# Changes to a minibinder against PilT

The target was the twitching motility protein PilT from Brevundimonas, possibly a single domain of it.

Target sequence: MRLLLDTHVFIWAMGQVERLPDYVSDAIGDPDNEVWLSAASIYEIEYKRERDPLLRRLPGDLIPAADALPAEWLPINPRHALTAARLDRVHKDPWDRLIAAQAMVEGLIVVSVDPAMKAFGMETLW

Starting binder sequence: SKAEEIKRKFKVMLWKVKILKKEKEKGKITEEELKQKVKEGVTLLVKYFNPDFEVEEVMEILLQ

All structures and effects on binding described here were predicted by computation, not measured.

## Trial 1: E40R

Binder E40, in helix 3, lay close to the like-charged target D67. Changing it to arginine was predicted to boost binding, and the variant became the parent, the design on which further changes were made. R40 formed a salt bridge with D67, so the gain probably came from turning repulsion into attraction.

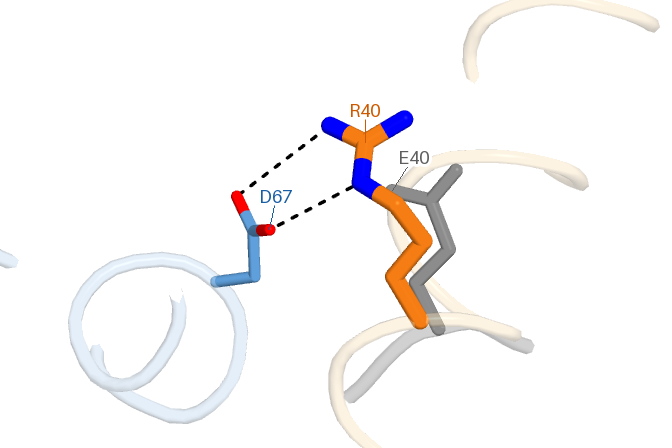
E40R beside target D67, with the old side chain in gray, the new one in orange and target residues in blue. The close-ups each come from a single predicted structure, whose polar contacts are dashed; the text counts only contacts that most of the models share.

## Trial 2: K16I and E23H

Both changes were in binder helix 2. K16 had packed against target D67 and L69 and hydrogen-bonded to the backbone of A66 and L69, while E23 had made no lasting contact. The variant scored above the parent, and both changes were kept.

The binder settled in a shifted position, with I16 against target A68 and H23 against target P31 and P70. Added nonpolar contact may have outweighed the lost hydrogen bonds, but neither change could be credited separately.

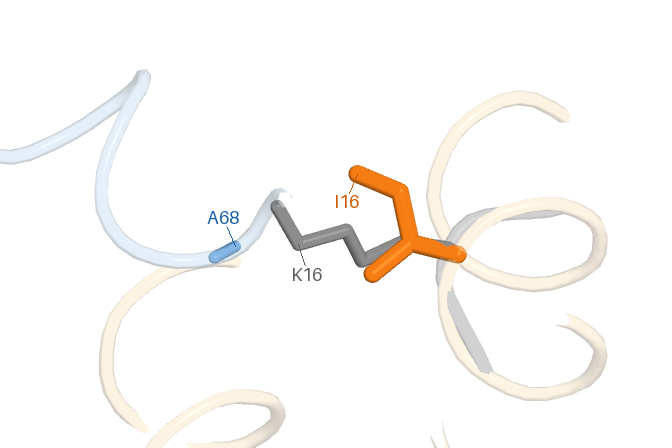
K16I near target A68, with the old binder laid onto the new pose.

## Trial 3: K37R

K37, in binder helix 3, formed a salt bridge with target D67 and a hydrogen bond to its backbone. Arginine here left predicted binding about the same and was not adopted. R37 kept the backbone bond without the salt bridge, suggesting that this charge pair contributed little.

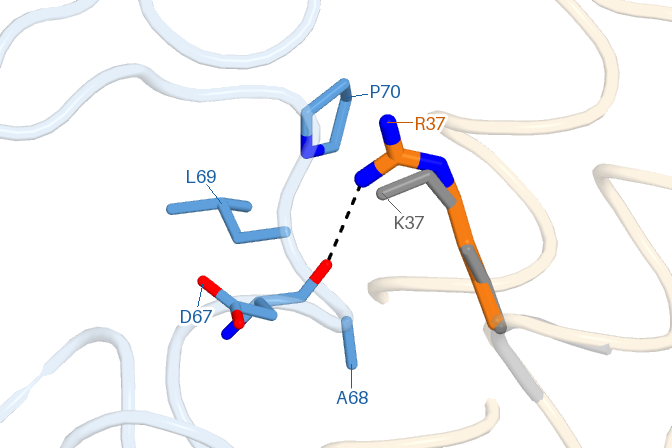
K37R with target D67, A68, L69 and P70.

## Trial 4: L44V

Binder L44, in helix 3, rested against target D61, P64 and A65. The valine variant scored level with the parent, which was retained. V44 still reached P64 and A65 and touched P59 instead of D61, so a smaller aliphatic side chain apparently covered this patch adequately.

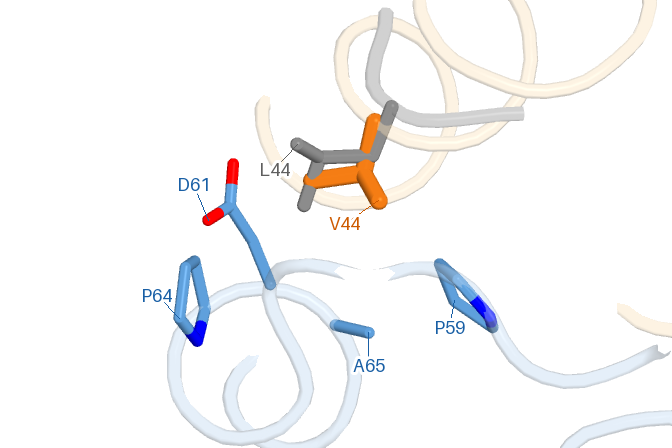
L44V with target P59, D61, P64 and A65.

## Trial 5: K47N

This change replaced a lysine in binder helix 3 that formed a salt bridge with target D61. Predicted binding was essentially unchanged, and K47 stayed. N47 had no steady partner on the target, and binder Y48 also lost its hold on D61. These interactions seemed dispensable, perhaps because water competes well for polar groups at a protein surface.

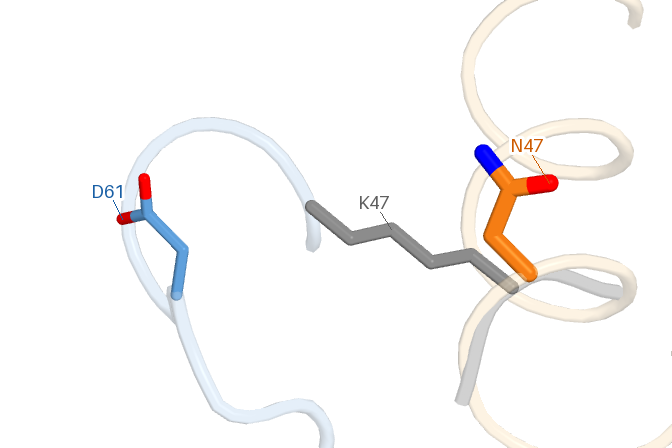
K47N beside target D61.

## Trial 6: I19V

I19, in binder helix 2, lay against target G29 and P70. Shortening it to valine made no appreciable difference to predicted binding, and the change was dropped. V19 touched the same residues, suggesting that the extra carbon of isoleucine was not needed.

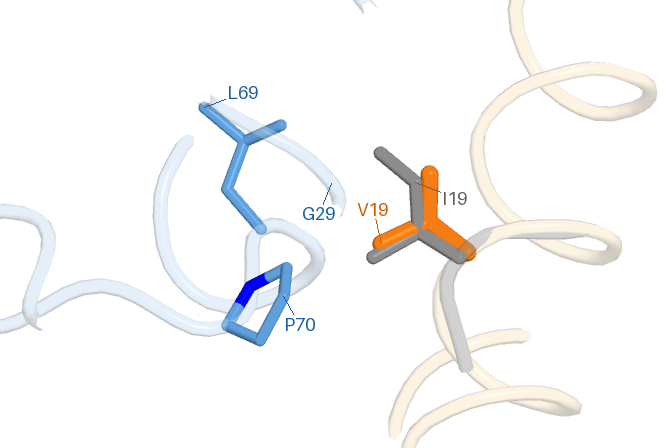
I19V with target G29, L69 and P70.

## Trial 7: I16V and K26Q

In binder helix 2, I16 contacted target A68, while K26 lay against target P31 and formed a salt bridge with D32. The variant was predicted to bind about as well as the parent and was set aside.

The binder shifted, bringing V16 onto target L69 and P70, and Q26 made no persistent contact. Either both changes mattered little or their effects offset each other.

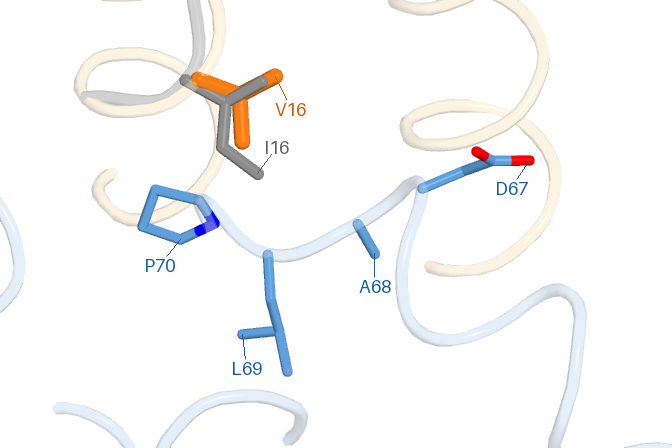
I16V with target D67, A68, L69 and P70, the old binder laid onto the new pose.

## Trial 8: F49L

Binder F49, in helix 3, covered target loop residues L58 and P59 and the adjacent R57. With leucine in its place, predicted binding was stronger, and this variant became the parent.

L49 touched only R57, while binder W15 gained a hydrogen bond to target S25. The contacts did not readily explain the gain, since that bond had also appeared in trials 3 and 5 without benefit. The smaller side chain may have let the helix sit more comfortably.

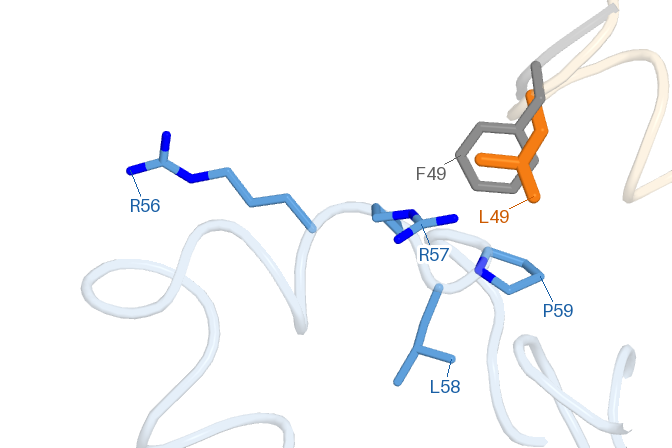
F49L with target R56, R57, L58 and P59.

## Trial 9: L44H

In the new parent, binder L44 packed against target P64 and A65. Histidine at this position was predicted to diminish binding and was rejected.

H44 touched target P59, D61 and A65 and hydrogen-bonded to the D61 backbone, but it lost P64. Binder K47 and Y48 also let go of D61. Since valine had been tolerated, this patch probably suited an aliphatic side chain better than a polar ring.

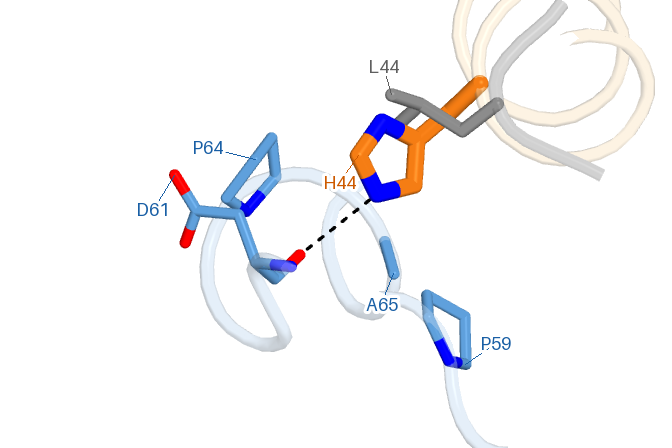
L44H with target P59, D61, P64 and A65.

## Trial 10: V12I

V12, in binder helix 2, sat against target M14, G15 and V17. The isoleucine variant scored far below the parent, so valine remained.

I12 touched target A13 and M14 but no longer G15 or V17, and binder M13 lost contact with target A68. Glycine lets a partner approach the backbone closely, and the likely explanation was a snug site with no room for another carbon.

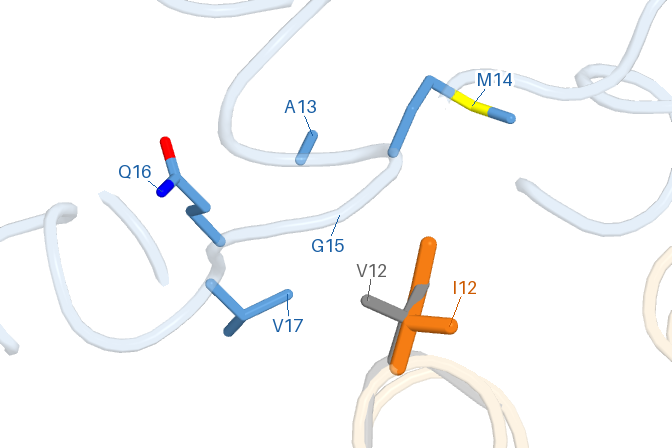
V12I with target A13, M14, G15, Q16 and V17.

## Trial 11: W15A

Binder W15, in helix 2, packed against target A13, V17, L20, I28 and L69 and hydrogen-bonded to S25. The alanine variant was predicted to bind far worse and was discarded. It could not be placed reliably on the target. A methyl group could hardly fill the hydrophobic site occupied by the indole ring, which pointed to W15 as an anchor.

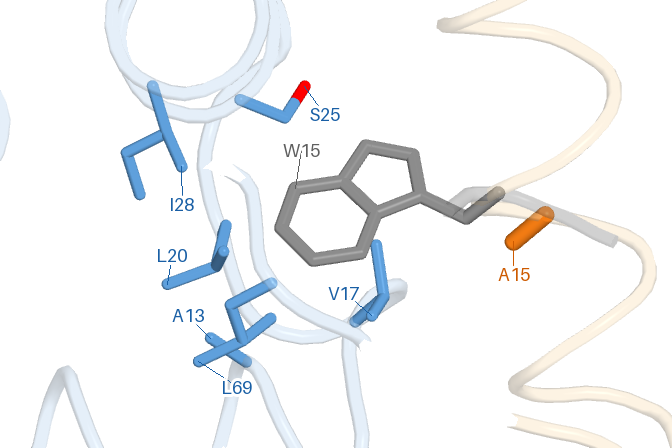
W15A with target A13, V17, L20, S25, I28 and L69.

## Trial 12: K37R

This change was tried again in the parent carrying L49, where binder K37 only hydrogen-bonded to the backbone of target D67. Predicted binding again held steady, and lysine was retained. R37 made the same bond, so either long, basic side chain appeared able to serve as donor.

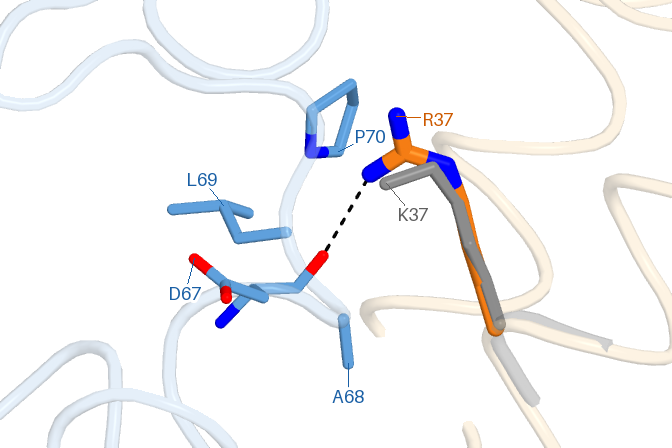
K37R near target D67, A68, L69 and P70.

## Trial 13: Y48N

Y48, in binder helix 3, lay across target P59, G60 and D61 and hydrogen-bonded to D61. Asparagine scored about even with the parent and was not carried forward.

N48 lost steady contact with the target, while binder K9 came to touch target G15 and binder R8 approached the like-charged target R57. The contacts did not explain why losing the ring cost so little; its packing may have been peripheral.

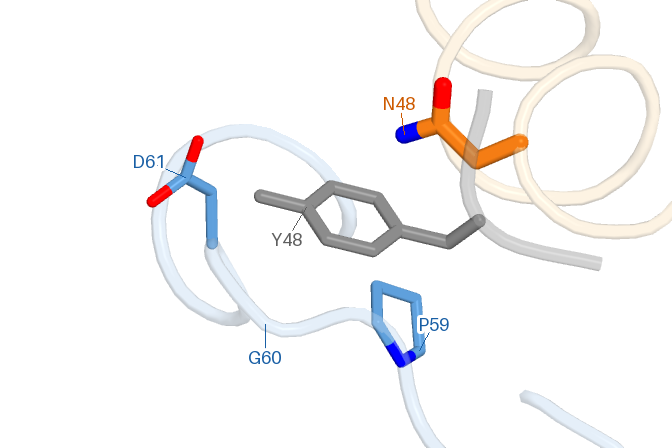
Y48N with target P59, G60 and D61.

## Trial 14: L45Y

Binder L45, in helix 3, only grazed target P59. Replacing it with tyrosine was predicted to boost binding greatly, and the variant became the parent.

Y45 packed against target M14 and P59 and hydrogen-bonded to the M14 backbone. Binder L49 gained contact with target L58, although binder M13 lost target A68. The longer side chain probably filled space that leucine had left open, its ring supplying nonpolar contact and its hydroxyl reaching a backbone partner.

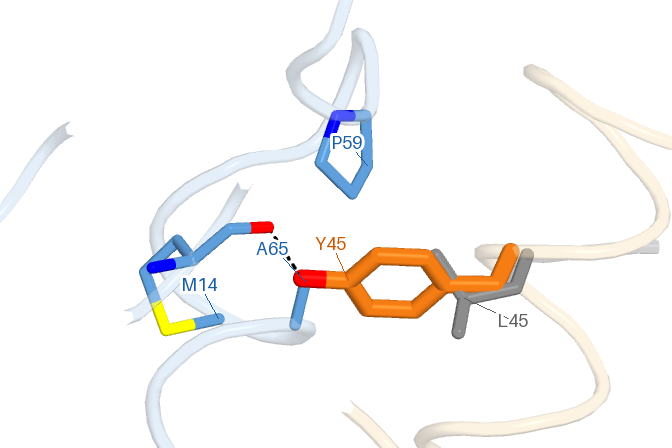
L45Y with target M14, P59 and A65.

## Trial 15: H23E

Binder H23 rested against target P31 and P70, and this change restored the starting glutamate. Predicted binding was far weaker, so histidine was kept.

No dependable bound arrangement emerged. Glutamate lacks a ring to lay against the prolines and may have been repelled by target D30 and D32. This supported a role for H23 in the gain of trial 2, although the binder had changed since then.

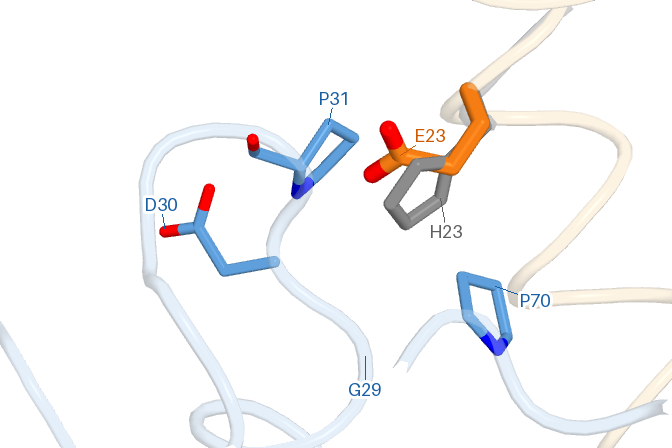
H23E with target G29, D30, P31 and P70, the variant laid onto the earlier design's pose.

## Trial 16: V12T and I19E

In binder helix 2, V12 touched target A13, M14, G15 and V17, and I19 touched target G29 and P70. Together the changes were predicted to diminish binding, and neither was adopted.

T12 kept only M14 and E19 only G29, while binder W15 lost its contact with target L20 and its hydrogen bond to S25. Both changes put polar groups on largely nonpolar surfaces, a plausible cost that could not be assigned to either alone.

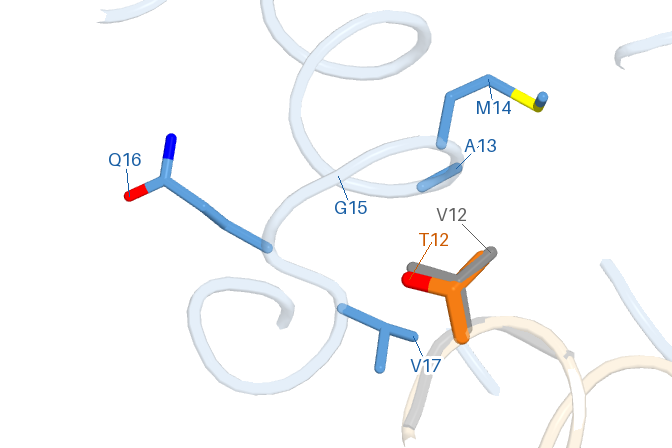
V12T with target A13, M14, G15, Q16 and V17.

## Trial 17: Y48F

Binder Y48 still lay across target P59, G60 and D61, with a hydrogen bond to D61. Phenylalanine left predicted binding much as it was, and the parent stood. F48 kept the packing without the bond, suggesting that the hydroxyl added little, in line with the tolerance of asparagine.

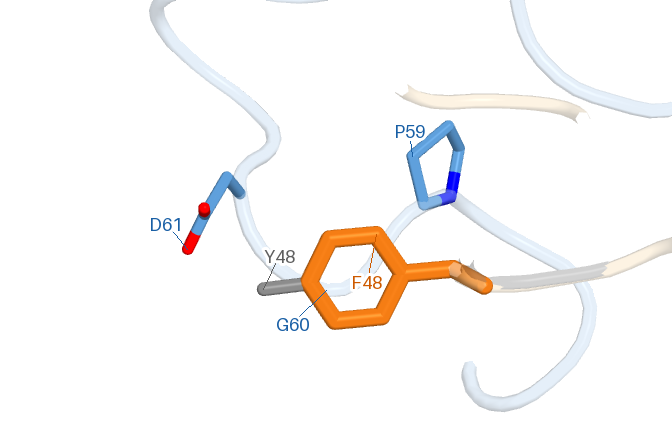
Y48F with target P59, G60 and D61.

## The resulting design

The best design came from trial 14 and carried K16I, E23H, E40R, L45Y and F49L. It was predicted to bind far better than the starting binder, with a confidently modelled interface.

Final binder sequence: SKAEEIKRKFKVMLWIVKILKKHKEKGKITEEELKQKVKRGVTLYVKYLNPDFEVEEVMEILLQ

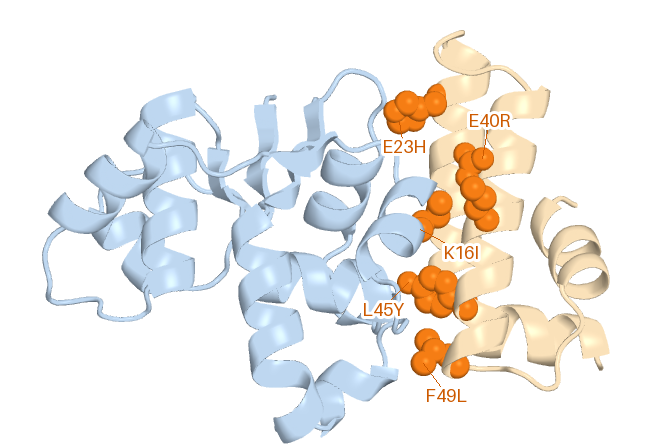
The whole final complex, with the target in pale blue, the binder in pale orange and side chains that differ from the start as orange spheres.

## What the target wants from a binder

On binder helix 2, the predictions favored tryptophan at position 15 for the hydrophobic site around target L20, I28 and L69, valine at 12 against target M14 and G15, and histidine at 23 against target P31 and P70. Isoleucine or valine served at 19 and apparently at 16, though changes at 16 were never tested alone.

On helix 3, they favored tyrosine at 45, reaching target M14 and P59, leucine or valine at 44, and leucine over phenylalanine at 49. Arginine was preferred to glutamate at 40, near target D67, although its salt bridge was absent from the final model. Positions 37, 47 and 48 tolerated the changes tried, even when these removed a salt bridge or hydrogen bond.

The predictions argued against extra bulk at 12, a small residue at 15, glutamate at 23 or 40, histidine at 44, and polar residues at 12 and 19 together.